# Fitting a nanobody to a helical patch on a diguanylate cyclase

The chemical problem at this site was that a binder had to meet several kinds of surface at once. The target, a diguanylate cyclase from *Exilibacterium tricleocarpae*, presented a mostly helical patch that mixed leucines and exposed glycine backbone with amides, arginines and acids. Covering hydrophobic groups there risked burying polar ones without a partner. All structures and binding effects below came from computation, and none was measured.

Target sequence: MNQESIANTMKTPSASAALSNRRGFILLSQHAFGLCKRHKDQASMIYLNLEDRKTAAAFAQLLGGNFRASDVVGQLAENEFAVFLSHADQVSADISLRRFANLVADYNESSGGQSPLTYRADIERVDFNHHQSIDDLLRRPAL

Starting nanobody: EVQLVESGGGVVQPGGSLRLSCVASRIPVGLIHMAWYRQTPGNQRDWLATIMINGDTIYADSVKGRFTVSRDNAKNTVYLQMNSLRPEDTALYYCRDAGIDYWGQGTLVTVSS

Predicted starting complex, target first:
Amino acid sequence: MNQESIANTMKTPSASAALSNRRGFILLSQHAFGLCKRHKDQASMIYLNLEDRKTAAAFAQLLGGNFRASDVVGQLAENEFAVFLSHADQVSADISLRRFANLVADYNESSGGQSPLTYRADIERVDFNHHQSIDDLLRRPAL
Amino acid sequence: EVQLVESGGGVVQPGGSLRLSCVASRIPVGLIHMAWYRQTPGNQRDWLATIMINGDTIYADSVKGRFTVSRDNAKNTVYLQMNSLRPEDTALYYCRDAGIDYWGQGTLVTVSS
């Protein structure tokens, strides 16, 4: 399997800018986690849970568009999403999440109220004294 | 203090075209979502289109196929290309940074015979 093949198996099918699936998210974010730990950098995780799984494709598009190419954005299940932010404390992550909320509000207004994107979100600052891997961050209770 | 300045509005006949500009200061347009809205007297602002940080675009159904949003990072400017204009497109047009609750002065578009 060549590098293009491997990259494709780490992402959802690509009708649009595809998010990483669970396996790809863990792989990419674990790499970023290790770099942040080595360089004593700030990092944060954003957790998002979508209420209506039927809206997942639109939600994924907006989520992927809200973050930079250097951020790791994943769809962990039909209605579960996560973002690993390098170089971000909780304040920076909160600003990013508010920006996303405004994007969702505009989207919901424009769709005439049909199939609105409704979700819950939370932020956790990475604490390298307590978090040893991305798996530690992903074991948190559901929102 | 982010400032957004809209321009490019004017009077155009039905079927005509205009290109609106939104020039941002103090923040690179590639680091924010830029969105276009319009407002007629007595009505709420309607969202039209957004260009996201990654360059992807989304459009309201009312303008899909007629309006195109684009971005020029070197000029720190976002554009709204409006084609096939109709009288109902007559409005005051605004651009907005979705991360900040700020509205500029807008630029007026009048579509009239």

Numbering is sequential along each chain and follows no antibody scheme.

In the starting model, the nanobody's CDR2 lay over target Leu62, Gly65 and Leu103, while His33 in CDR1 hydrogen-bonded to target Asn66. Framework residues Tyr37 and Trp47 rested against target Asp106, and the CDR3 backbone reached target Asn102. Each mutation was made in the nanobody and compared with the working design, meaning the best one up to that point.

## Arg96His

Arg96His, at the base of CDR3, was predicted to destabilize the complex greatly. The arginine had only grazed target Asn102, yet the histidine design could not be placed reliably on the target. So light a contact did not explain the loss, and the arginine may have been supporting the loop's shape. Arg96 stayed.

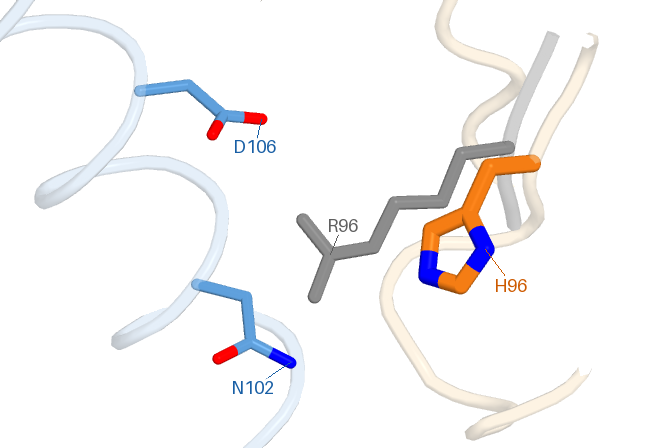
Arg96His beside target Asn102 and Asp106, with the old side chain in gray, the new one in orange and target residues in blue. Here and below, any dashes link polar atoms that lie close in one sampled model; a bond that most other predictions lack is treated as absent in the text.

## Gly99Asp

With Gly99Asp in CDR3, predicted affinity rose. The glycine had hardly reached the target's Arg99, whereas the aspartate lay against it. Added contact and a negative charge near an arginine were plausible reasons, although no salt bridge appeared. Asp99 entered the working design.

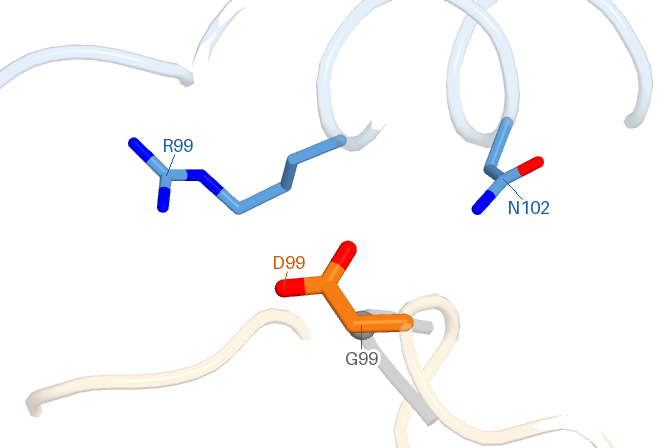
Gly99Asp near target Arg99 and Asn102, with the old binder laid onto the new pose.

## Met52Leu

Met52Leu in CDR2 gave a poorer predicted binder. Leucine kept methionine's contacts with target Gly65 and Leu103, but binder His33 lost touch with Leu103. The branched side chain probably fitted this shared space less well than the flexible, unbranched one, and Met52 was retained.

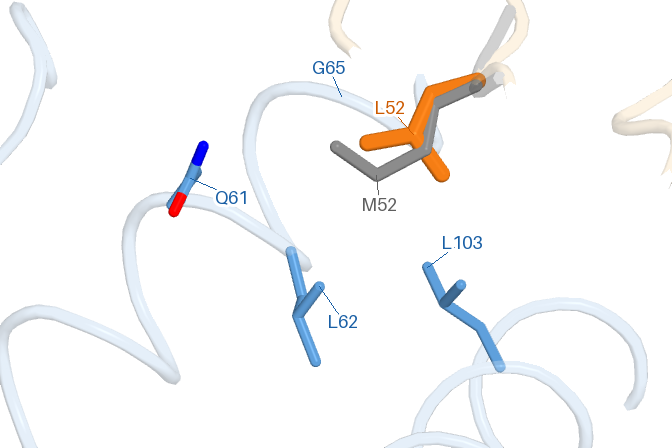
Met52Leu with target Gln61, Leu62, Gly65 and Leu103.

## Ile53Arg

The design carrying Ile53Arg, also in CDR2, was expected to be a much weaker binder. Isoleucine had leaned on target Arg99 while its backbone hydrogen-bonded to that of target Gly65. With arginine, no dependable binding geometry emerged. Repulsion from the target's nearby arginines was a likely cause, and the mutation was dropped.

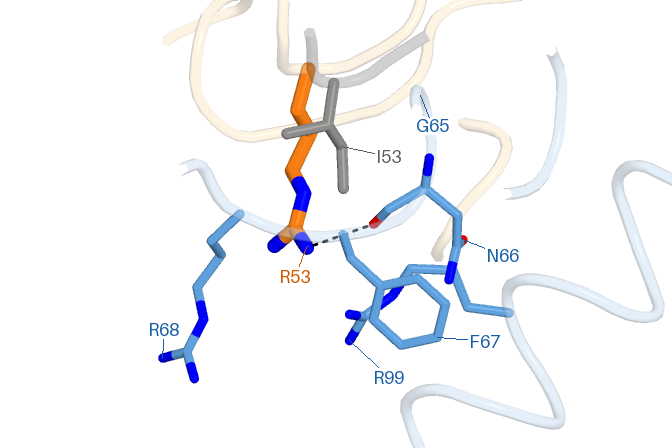
Ile53Arg with target Gly65, Asn66, Phe67, Arg68 and Arg99.

## His33Phe

Predicted affinity fell sharply with His33Phe in CDR1. Histidine had hydrogen-bonded to target Asn66 and touched target Arg99 and Leu103, while the phenylalanine design's position remained uncertain. Phenylalanine offered a ring but no side-chain donor or acceptor, which would presumably have left Asn66 without its partner. The working design was unchanged.

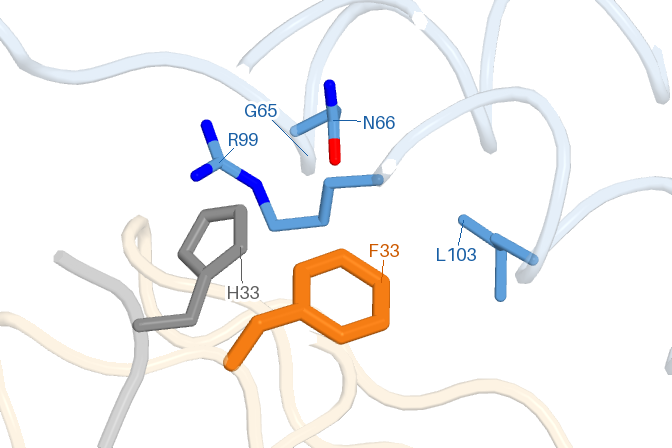
His33Phe with target Gly65, Asn66, Arg99 and Leu103.

## Ile53Val

Ile53Val was predicted to destabilize the complex severely. The model no longer settled on a trustworthy arrangement, even though valine had the same backbone groups to offer target Gly65. Isoleucine's extra carbon may have been needed to reach target Arg99 and seat the loop, but the contacts did not fully explain so large an effect. Ile53 stayed.

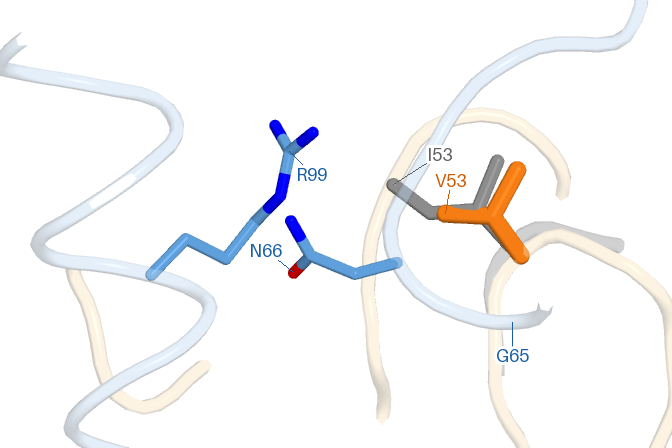
Ile53Val with target Gly65, Asn66 and Arg99.

## Leu31Ala

Leu31Ala in CDR1 left predicted affinity about the same. Leucine had brushed target Arg68, and alanine, in a shifted pose, brushed target Arg99 instead. Neither seemed to contribute much from this peripheral position, and the mutation was not carried forward.

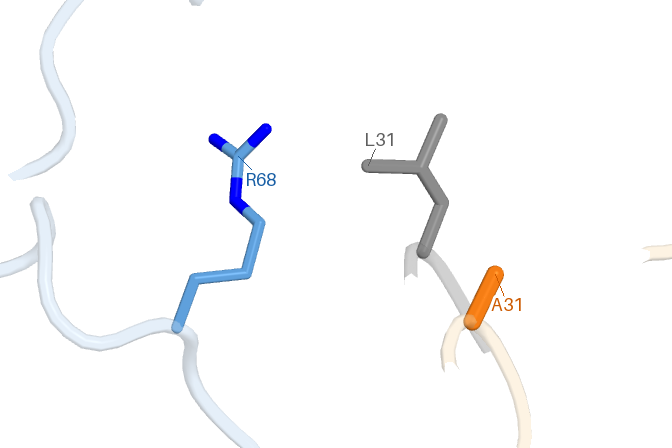
Leu31Ala near target Arg68.

## Thr57Phe

Thr57Phe in CDR2 gave neither a better nor a poorer predicted binder. Threonine had made glancing contact with target Pro13 and Gln61, and phenylalanine only skimmed Gln61. The ring apparently found no useful hydrophobic surface to cover, so Thr57 remained.

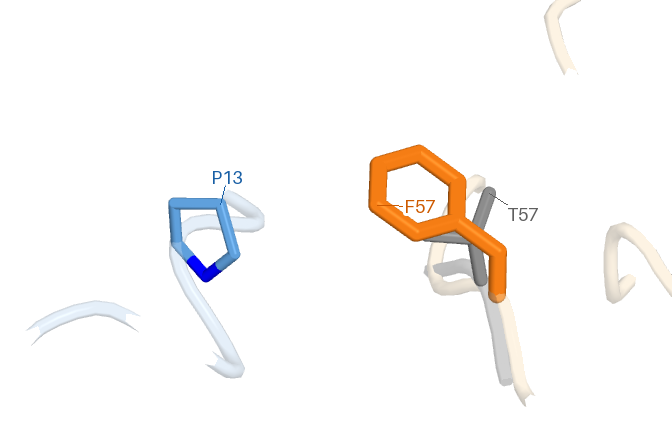
Thr57Phe near target Pro13.

## Met52Tyr

Met52Tyr made a far poorer predicted binder. Methionine had fitted against target Gly65 and Leu103, but the tyrosine design had no convincing placement. A rigid ring was probably too bulky this close to the target's backbone. As with leucine, shape seemed to matter, and methionine was kept.

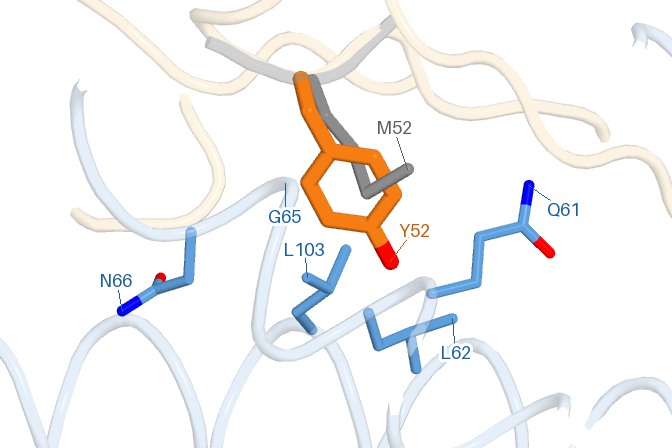
Met52Tyr laid onto the earlier design's pose, with target Gln61, Leu62, Gly65, Asn66 and Leu103.

## Asp99Tyr

With Asp99Tyr in CDR3, predicted affinity dropped steeply. Aspartate had rested against the target's Arg99, whereas the tyrosine version yielded no reliable complex. Tyrosine can stack with arginine, but here it removed a complementary charge and added bulk, either of which could have hurt. Asp99 was retained.

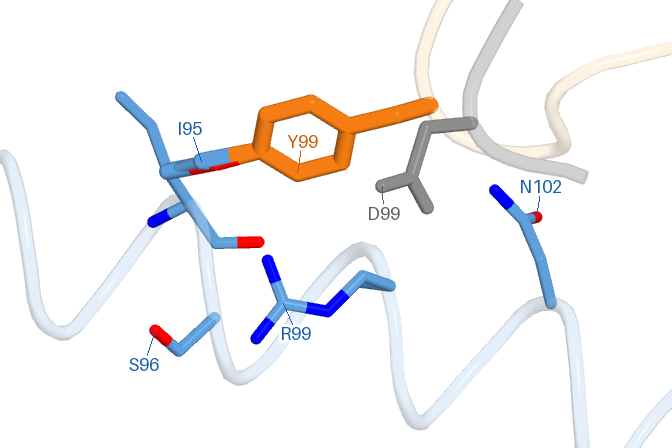
Asp99Tyr with target Ile95, Ser96, Arg99 and Asn102.

## Ala98Arg

Ala98Arg in CDR3 was predicted to stabilize the complex. Alanine had contacted only target Asn102. In a shifted pose, arginine kept that contact, extended along target Asp106 and formed salt bridges with both Asp106 and Glu109. Its length and positive charge seemed well matched to this acidic stretch of helix. Arg98 joined Asp99 in the working design.

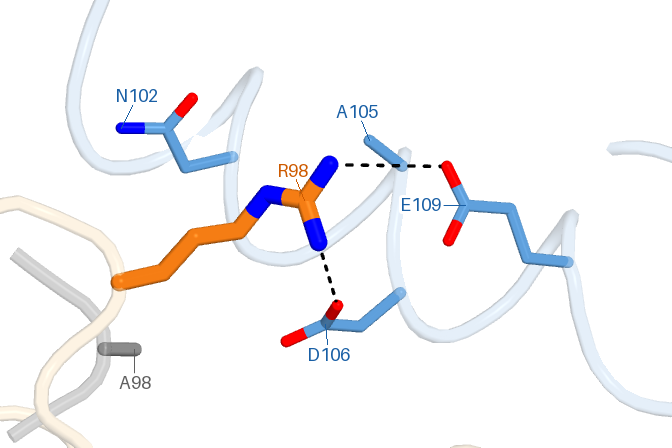
Ala98Arg with target Asn102, Ala105, Asp106 and Glu109.

## Met52Leu with Arg98 present

Made in the updated working design, Met52Leu lowered predicted affinity. Methionine had now been reaching target Gln61 as well as Gly65 and Leu103, and leucine missed Gln61. The pose moved, and binder Asn54 lost its hydrogen bonds to the backbone of target Gly64 and Gly65. This suggested that methionine helped position its neighbors, and it stayed.

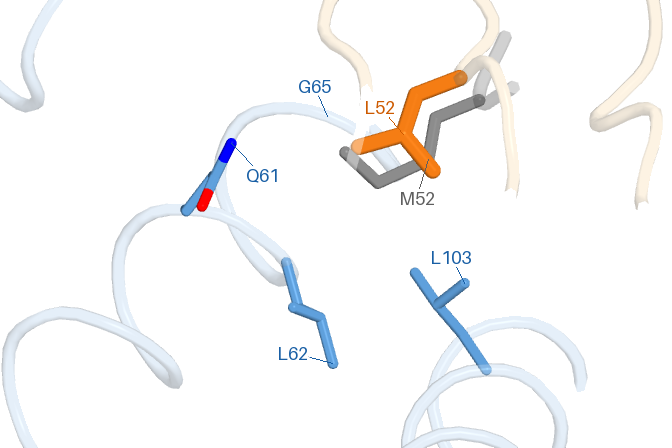
Met52Leu in the Arg98 background, with target Gln61, Leu62, Gly65 and Leu103.

## Ile53Arg with Arg98 present

In the same background, Ile53Arg was expected to give a weaker binder. Arginine hydrogen-bonded to the backbone of target Asn66, but its charge sat close to target Arg68 and Arg99. Isoleucine's backbone bond to target Gly65 and its snug contact with Arg99 disappeared, as did the bonds from binder Asn54 to target Gly64 and Gly65. The new bond apparently could not offset these losses and the repulsion, so Ile53 was kept.

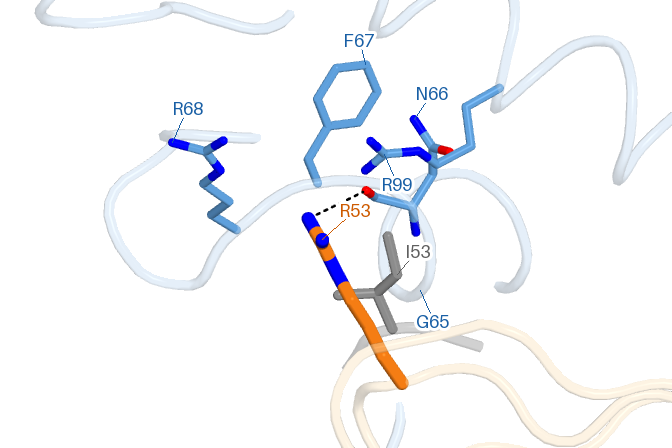
Ile53Arg in the Arg98 background, with target Gly65, Asn66, Phe67, Arg68 and Arg99.

## His33Ser

His33Ser in CDR1 caused a large fall in predicted affinity. Histidine had bonded to target Asn66 and touched target Arg99 and Leu103, but serine held no lasting contact, probably because it was too short. The pose shifted, and binder Asn54 lost its hydrogen bonds to the target backbone. Binder Arg98 traded its close fit against target Asp106 for contacts with Asn102 and Leu103, and binder Asp99 settled against target Arg99. These gains evidently did not compensate, and serine was not adopted.

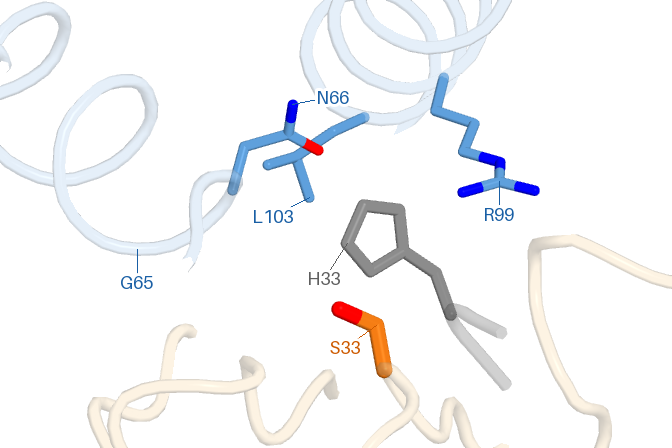
His33Ser with target Gly65, Asn66, Arg99 and Leu103.

## His33Asn

His33Asn gave a much better predicted binder. Asparagine preserved the hydrogen bond to target Asn66 while giving up histidine's packing against Asn66, Arg99 and Leu103. Elsewhere, binder Ile53 gained contact with target Asn66 and Arg68, and binder Asp56 hydrogen-bonded to target Gln61.

Taken with phenylalanine and serine, this suggested that the position needed a polar group able to reach Asn66. The compact amide may have supplied one while leaving CDR2 more room to settle. Asn33 went into the working design.

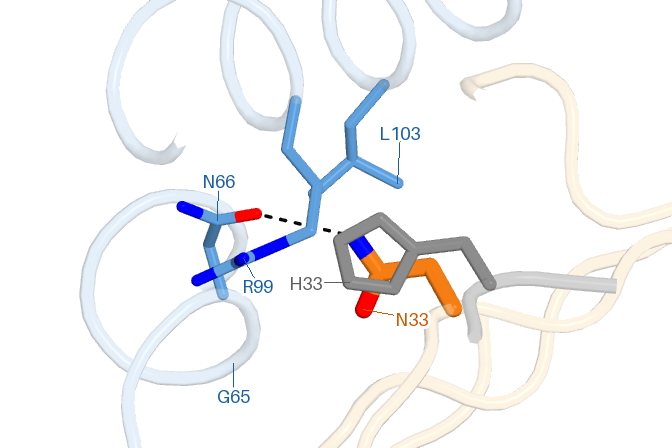
His33Asn with target Gly65, Asn66, Arg99 and Leu103.

## Asp99Gly

Asp99Gly, which restored the original CDR3 residue, was predicted to destabilize the complex greatly. Aspartate had been lying against the target's Arg99 and hydrogen-bonding to target Asn102, whereas glycine only grazed Asn102. As the pose shifted, binder Ile53 lost target Arg68 and binder Asp56 lost its bond to target Gln61. Aspartate therefore seemed to steady the interface well beyond its own loop, and it was retained.

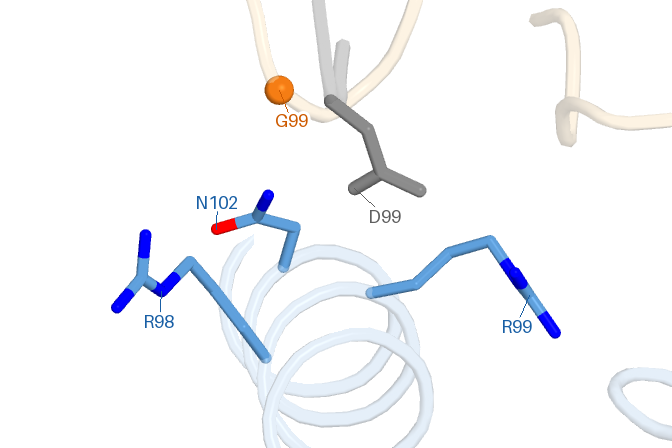
Asp99Gly with target Arg98, Arg99 and Asn102.

## The resulting nanobody

The best design overall combined His33Asn, Ala98Arg and Gly99Asp. It was expected to be a much stronger binder than the starting nanobody, and its interface was modelled with confidence.

Final sequence: EVQLVESGGGVVQPGGSLRLSCVASRIPVGLINMAWYRQTPGNQRDWLATIMINGDTIYADSVKGRFTVSRDNAKNTVYLQMNSLRPEDTALYYCRDRDIDYWGQGTLVTVSS

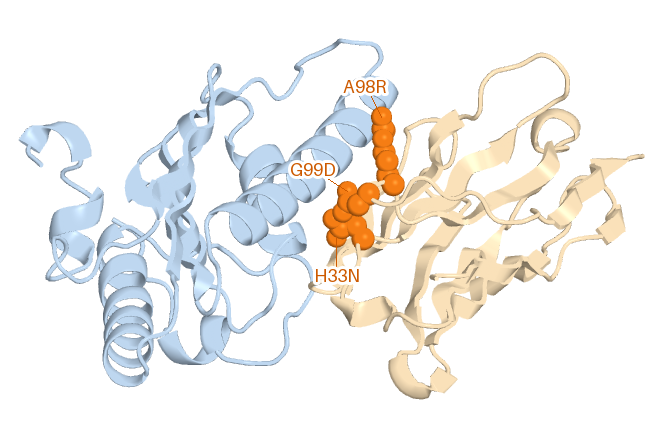
The whole final complex, with the target in pale blue, the binder in pale orange and the side chains that differ from the start as orange spheres.

## What the predictions favored for this target

In CDR3, the predictions favored charges matched to their surroundings: a long, positive arginine at binder position 98 for target Asp106 and Glu109, and a short, negative aspartate at 99 for target Arg99 and Asn102. In CDR1, they favored a compact amide at 33, hydrogen-bonded to target Asn66.

CDR2 did best with flexible Met52 over target Leu62, Gly65 and Leu103, and uncharged Ile53 against target Asn66, Arg68 and Arg99. The backbones of binder Ile53 and Asn54 bonded to target Gly65, and several poorer designs lost that pairing in whole or in part. Binder Tyr37, Trp47, Thr50, Asp56 and Ile58 also contacted the target, but were never varied.

The predictions argued against rings at binder positions 52 and 99, leucine at 52, glycine at 99, positive charge or a shorter side chain at 53, and a residue at 33 unable to bond with target Asn66. They also favored keeping binder Arg96 over histidine despite its scant contact, while the mutations tried at 31 and 57 made little difference.